User: My target is a DUF4440 domain-containing protein from Rhodobacterales, and I have a 93-residue minibinder for it.

Target: MTENKWDEPERLSEILEQEHRVWQALVAGDAITDNEALHADFLGVYPSGFATRTDHVAQLTKGPSVQSYTISEPRLLDLGKCHQCLSYRASFIRPGETAEQVMYVSSIWRQQNGAWINIFSQDTPADAKNGGA

Starting binder: SVITEKEVEKLVKQVQDLMRYMIKLLNKGPSNISHQDLPKVNRLLRKLKKYAAKGDYKKADKARKKIVKEMKKLKKKGDKKLRKIIEKILKDQ

Predicted starting complex, target first:
Amino acid sequence: MTENKWDEPERLSEILEQEHRVWQALVAGDAITDNEALHADFLGVYPSGFATRTDHVAQLTKGPSVQSYTISEPRLLDLGKCHQCLSYRASFIRPGETAEQVMYVSSIWRQQNGAWINIFSQDTPADAKNGGA
Amino acid sequence: SVITEKEVEKLVKQVQDLMRYMIKLLNKGPSNISHQDLPKVNRLLRKLKKYAAKGDYKKADKARKKIVKEMKKLKKKGDKKLRKIIEKILKDQ
């Protein structure tokens, strides 16, 4: 059995806390918290294309962008002293909808001045929906 | 009384095991654990380890007491297995 960072609960919990901070900002429509959590050079990679921090925050201009969410199957890839990649399954509902959407997310967090800042996020749509339909 | 080094080591391992089970619950679907419960336990565990590493066993003991308070709250929320894990930890405190 190989050693696996997924068995070390402290670091995983620390990074999960940061990921939840962003999701909760989306649930609350809290553009300030969302902007503060993301690095000025943040790169998002989404089915719609590349996104900046400004693009990410802009999804909140009309209020919350997420109604509810859960994070499951979390794991870390250790990228060194100041960087951690968190990958997980997200299930979420958009405001005004009833259908759950599922995606697999990878987020890279950088530790700066005693705080974690999100520098990268990528969404991989899940196969839970019938494709092409 | 003030927590000792060996008592810190035991408590750290017990809380880590609790956190591993909480992560399993996050992986299984609906649970009574909120998304803030795991990070809160982690922050308290980090304080316990930090102060014990510094030899500040008065502050480590304050962190232990906060861990105990948080575990009592989690016990009320949790499933049967979570409650049993917490009860074992509390019995030593």

What is the site like?

Model: It combines an acidic helical face, carrying target E10, E14 and E17, with a nonpolar patch at P9 and L12 and a loop at E73. The binder meets it with helices 1 and 2 and the loop between them. Every structure and outcome here comes from computation, with no experimental measurement.

User: What does L38N do in the first round?

Model: It is expected to reduce affinity. Binder L38, in helix 2, rests against target S13, and the variant cannot be placed reliably. Burying a polar amide there may be costly.

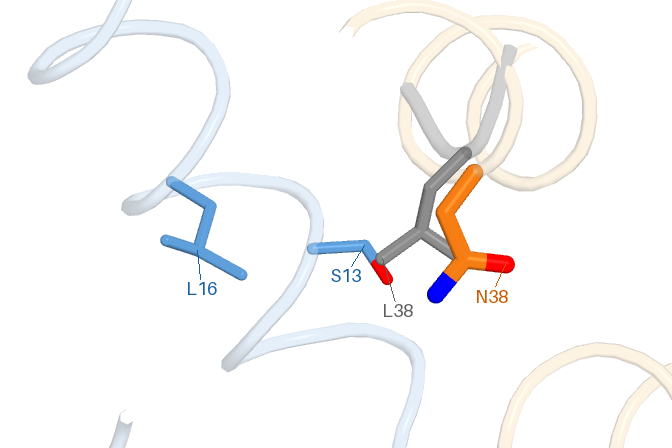
L38N is overlaid on the earlier pose near target S13 and L16, with the old side chain gray, the new one orange and target residues blue. These views use one predicted model apiece and draw its polar contacts as dashes; the description keeps to bonds found in a majority of the models.

User: What about Q16D/P39Y?

Model: The pair comes out far behind in the prediction. Binder Q16, in helix 1, touches target P9 and hydrogen-bonds to E10, while binder P39, in helix 2, lies against E17. No dependable structure emerges. Aspartate might repel E10 and tyrosine might crowd the helix, but their effects cannot be separated.

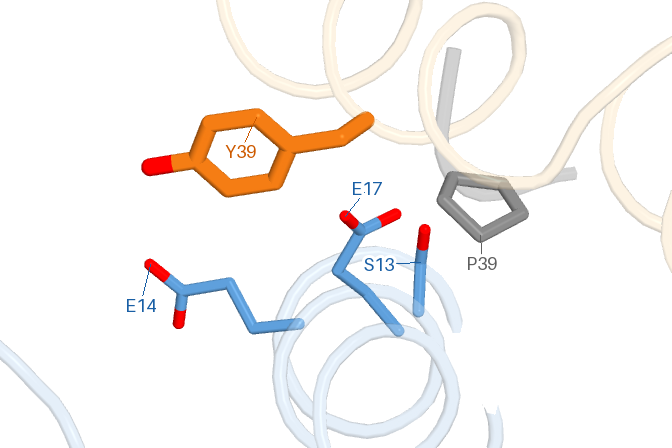
P39Y is shown with target S13, E14 and E17.

User: And M19S?

Model: This swap is predicted to destabilize the complex. Binder M19, in helix 1, covers target P9. The variant's placement is uncertain, but serine is probably too short and polar to cover that ring.

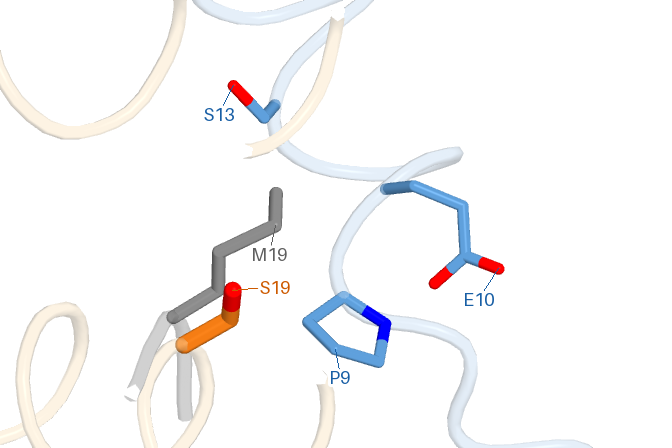
M19S appears beside target P9, E10 and S13.

User: How does R20F fare?

Model: It is expected to reduce affinity sharply. Binder R20, also in helix 1, meets target P9, and phenylalanine leaves the binding mode unresolved. A flexible, positive side chain plausibly suits the neighbouring target D7 and E8 better than a rigid ring.

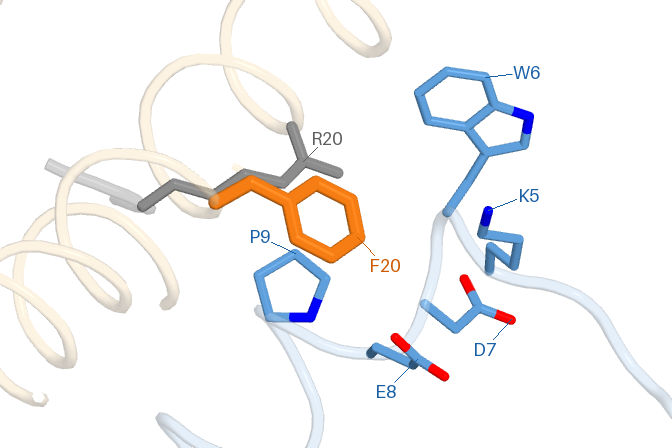
R20F is drawn with target K5 through P9.

User: What happens with M19Y/H35S?

Model: The prediction puts it far behind, so the starting design remains the baseline. The swaps replace binder M19 against target P9 and the binder's loop residue H35 against target H20. Without a trustworthy structure or either swap alone, the cause stays open.

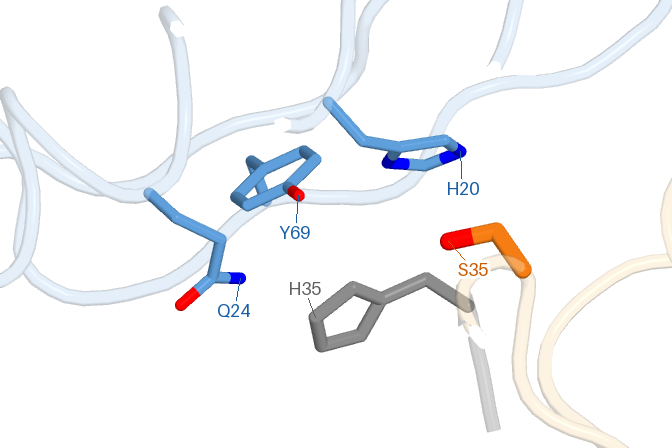
H35S is overlaid on the earlier pose near target H20, Q24 and Y69.

User: And Q16R?

Model: It is expected to enhance affinity and becomes the baseline. Arginine keeps glutamine's contacts with target P9 and E10, forms a salt bridge with E10, and reaches W6, touching it and hydrogen-bonding to its backbone. Its length and charge probably both suit this acidic surface. The binder also shifts: its L26 forms a backbone-to-backbone hydrogen bond with target E73, and its H35 meets target Y69 and T70.

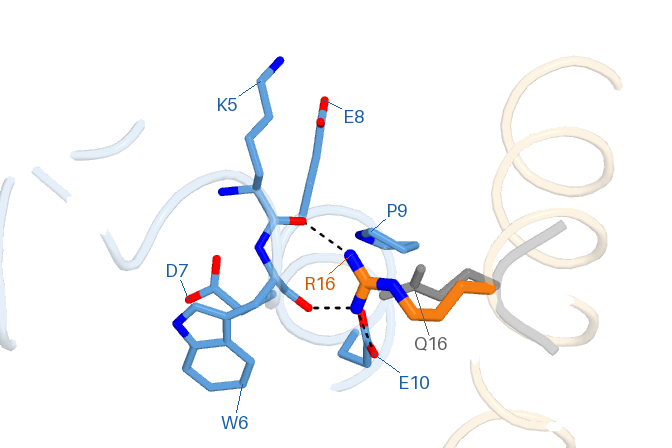
Q16R is shown with target K5 through E10.

User: What does P39V do?

Model: Valine comes out behind in the prediction. Binder P39 now sits against target L16 and E17, and valine keeps only E17. Binder R16 also loses target W6, and binder H35 loses T70. Proline's ring may help set how the binder sits.

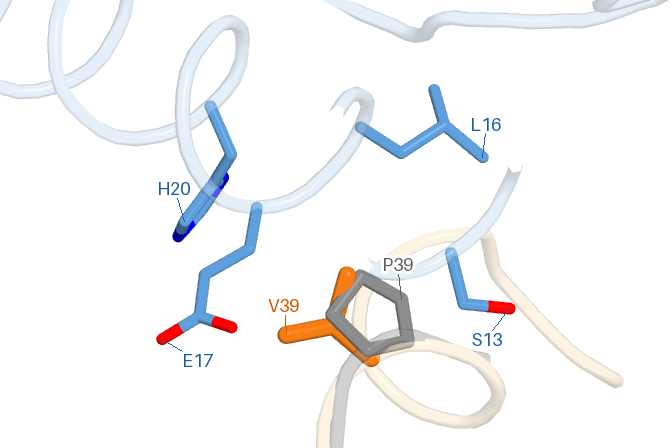
P39V appears with target S13, L16, E17 and H20.

User: How about R16G/L26K?

Model: Together they are predicted to destabilize the complex greatly, and no reliable arrangement is found. Glycine removes the side chain that bridges to target E10 and may loosen helix 1. Lysine, later in that helix, puts a charge where binder L26 touches target P74. Either could contribute.

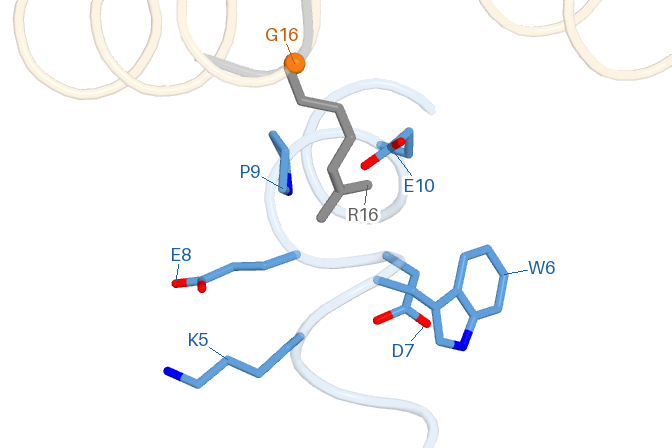
R16G is overlaid on the earlier pose near target K5 through E10.

User: And P39H?

Model: It is expected to reduce affinity. Histidine keeps proline's contacts with target L16 and E17 and adds a hydrogen bond to the S13 backbone, while binder N27 gains target P74. However, binder R16 loses W6 and binder L26 loses its bond to E73. The distant losses seem to outweigh the gains.

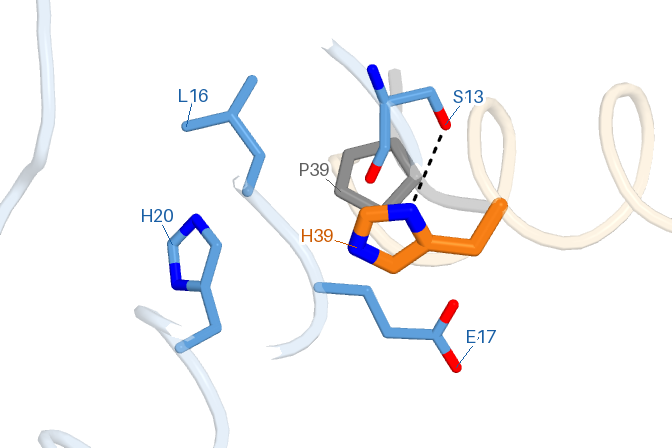
P39H is drawn with target S13, L16, E17 and H20.

User: What comes of Q36N/N42S?

Model: This round comes out behind in the prediction. Both swaps shorten helix 2 side chains. Binder position 36 trades contact with target H20 for a hydrogen bond to Q24. Binder N42 lies against target E10 and S13 and bonds to the E10 backbone, whereas serine only grazes them. Binder H35 also loses target T70 and I71. Shorter reach may be the cost, though neither swap is isolated.

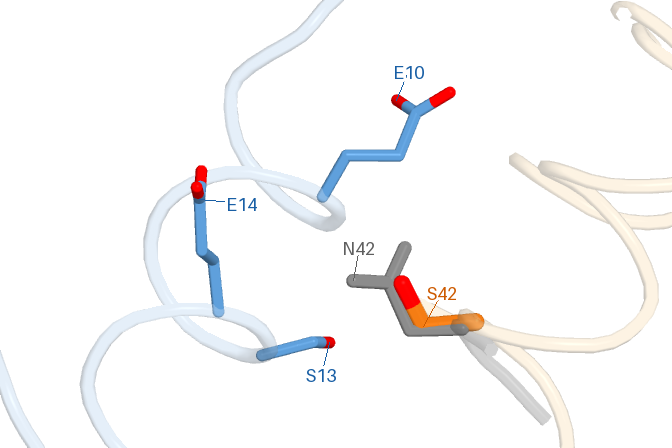
N42S is shown beside target E10, S13 and E14.

User: What about N27S/I86V?

Model: The pair is predicted to stabilize the complex, and both swaps join Q16R in the baseline. Binder position 27, in helix 1, moves from target E73 to S72. Binder R46 gains a salt bridge with target E14, while binder R43 loses its packing against E17. Position 86, in helix 4, has no lasting target contact with either side chain. It could still act through the fold, so serine cannot take sole credit.

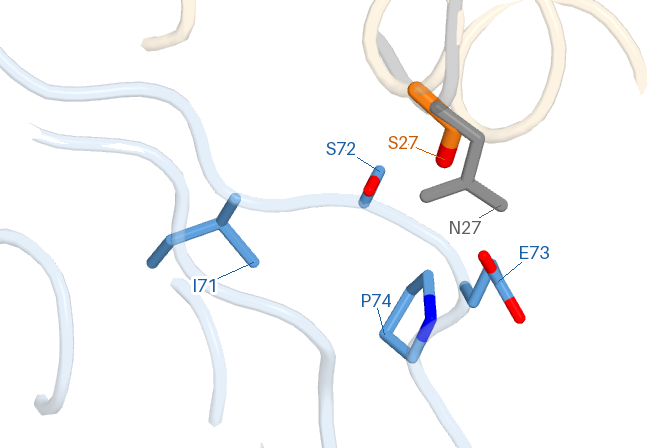
N27S appears near target I71 through P74, with the old binder overlaid on the new pose.

User: And H35T?

Model: Threonine comes out ahead in the prediction and is carried forward. Where histidine leans on target H20, threonine hydrogen-bonds to H20 and the I71 backbone and nestles against L16, I71 and P74. Its hydroxyl and methyl groups seem to suit this partly polar, partly greasy spot. The backbone of binder S27 also bonds to target R75, and binder L38 reaches L12. In exchange, binder N42 loses its bond to target E10, L45 its contact with E10, and R46 its bridge to E14.

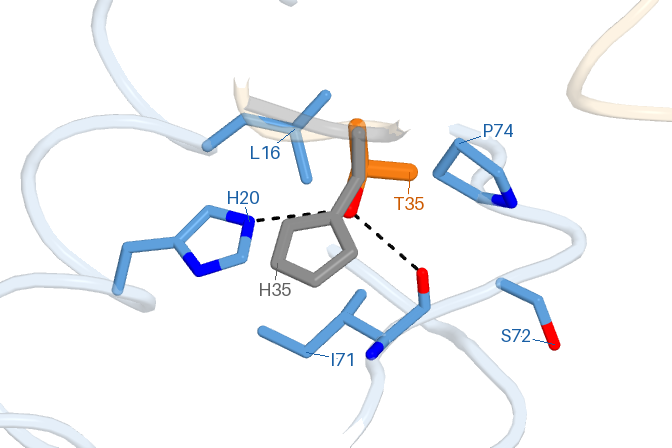
H35T appears near target L16, H20, I71 and P74, with the old binder overlaid on the new pose.

User: What does A53K do?

Model: Predicted affinity is essentially unchanged, so the baseline keeps alanine. Neither side chain at this helix 2 position steadily touches the target. Binder R20 gains a hydrogen bond to the target D7 backbone, without evident benefit.

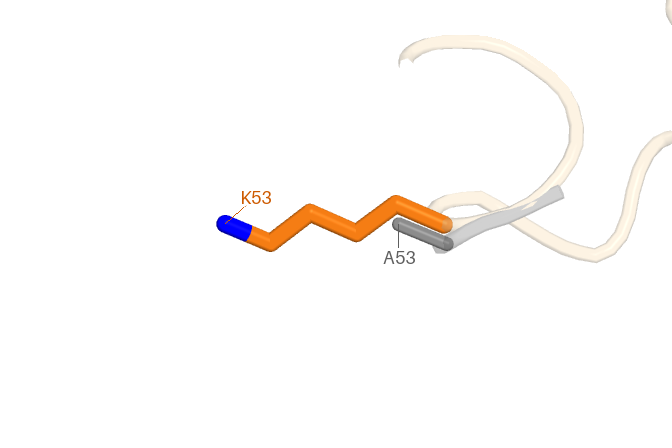
A53K is shown with no target residue close enough to draw.

User: How does R16W/L26M fare?

Model: It is expected to reduce affinity substantially. Tryptophan still touches target P9 and E10, but a hydrogen bond replaces the E10 salt bridge, and arginine's backbone bond, now to target D7, disappears. Methionine preserves leucine's contacts with target E73 and P74. That points toward position 16, though only by inference.

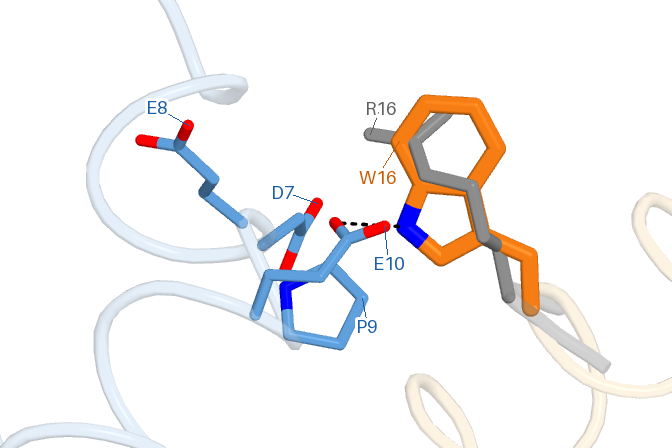
R16W is drawn with target D7 through E10.

User: And P39F?

Model: The prediction places it far behind. Phenylalanine adds target S13 and H20 to proline's L16 and E17, and other contacts form with target E10 and P74. Yet binder T35 loses its hold on target I71, and binder S27 its bond to R75. The bulky ring may lever the binder's loop away from the target strand.

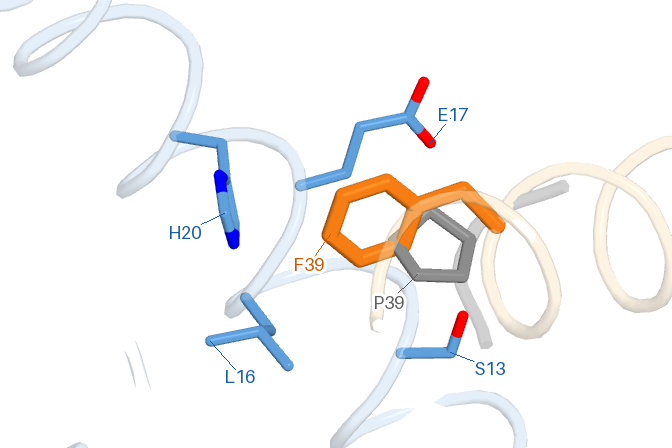
P39F appears with target S13, L16, E17 and H20.

User: What about S27D/L38M?

Model: These swaps are predicted to destabilize the complex. Aspartate replaces the backbone hydrogen bond to target R75 with a salt bridge. Methionine keeps target S13 but trades L12 for L16. Binder R16 loses target P9, while binder L45 regains E10. The contacts do not reveal which swap is responsible.

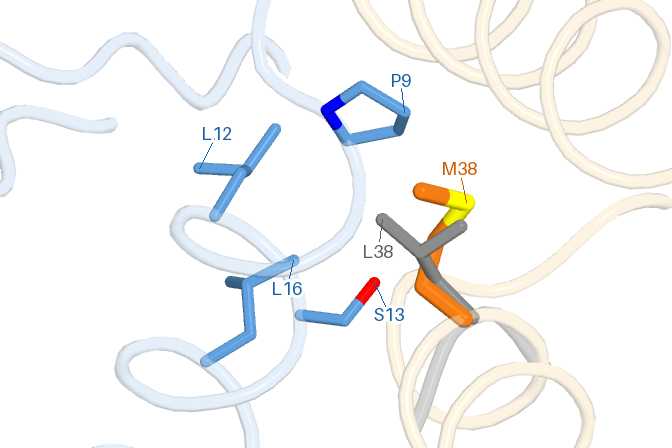
L38M is shown with target P9, L12, S13 and L16.

User: And E7Q?

Model: It comes out level in the prediction and is not kept. Binder position 7, in helix 1, makes no persistent target contact either way, which may be why its charge matters little.

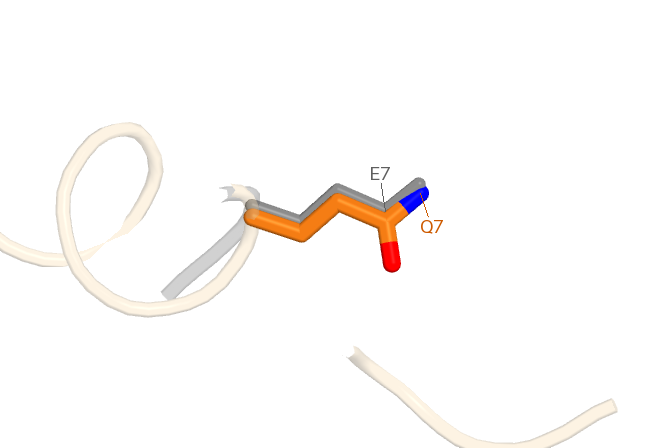
E7Q is shown with no target residue near enough to include.

User: Which design is best overall?

Model: The one carrying Q16R/N27S/H35T/I86V, which comes out far ahead of the start in the prediction and has a confidently modelled interface.

Final binder: SVITEKEVEKLVKQVRDLMRYMIKLLSKGPSNISTQDLPKVNRLLRKLKKYAAKGDYKKADKARKKIVKEMKKLKKKGDKKLRKIVEKILKDQ

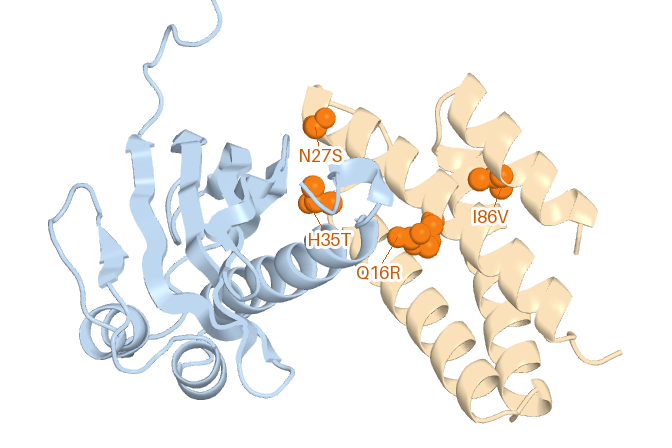
The whole final complex shows the target in pale blue, the binder in pale orange and the side chains changed from the start as orange spheres.

User: So what does this target want from a binder?

Model: The predictions favor long, positive side chains facing its acids: binder R16 and K49 at target E10, R20 at D7, and R43 at E17. They also favor nonpolar cover over target P9 and L12, supplied by binder M19, I23 and L38.

At binder position 35, they favor a small threonine that both packs and hydrogen-bonds between target H20 and I71. The backbones of binder L26 and S27 hold target E73 and R75, while the amide-bearing binder Q36 reaches H20 and Y69, and N42 reaches E10 and S13.

They argue against small polar residues at binder positions 19 and 38, phenylalanine at 20, and replacing P39. Paired swaps suggest, less firmly, keeping the charge at 16 and the length at 36 and 42. Extra local contacts can cost more elsewhere, so each swap is best judged across the whole interface.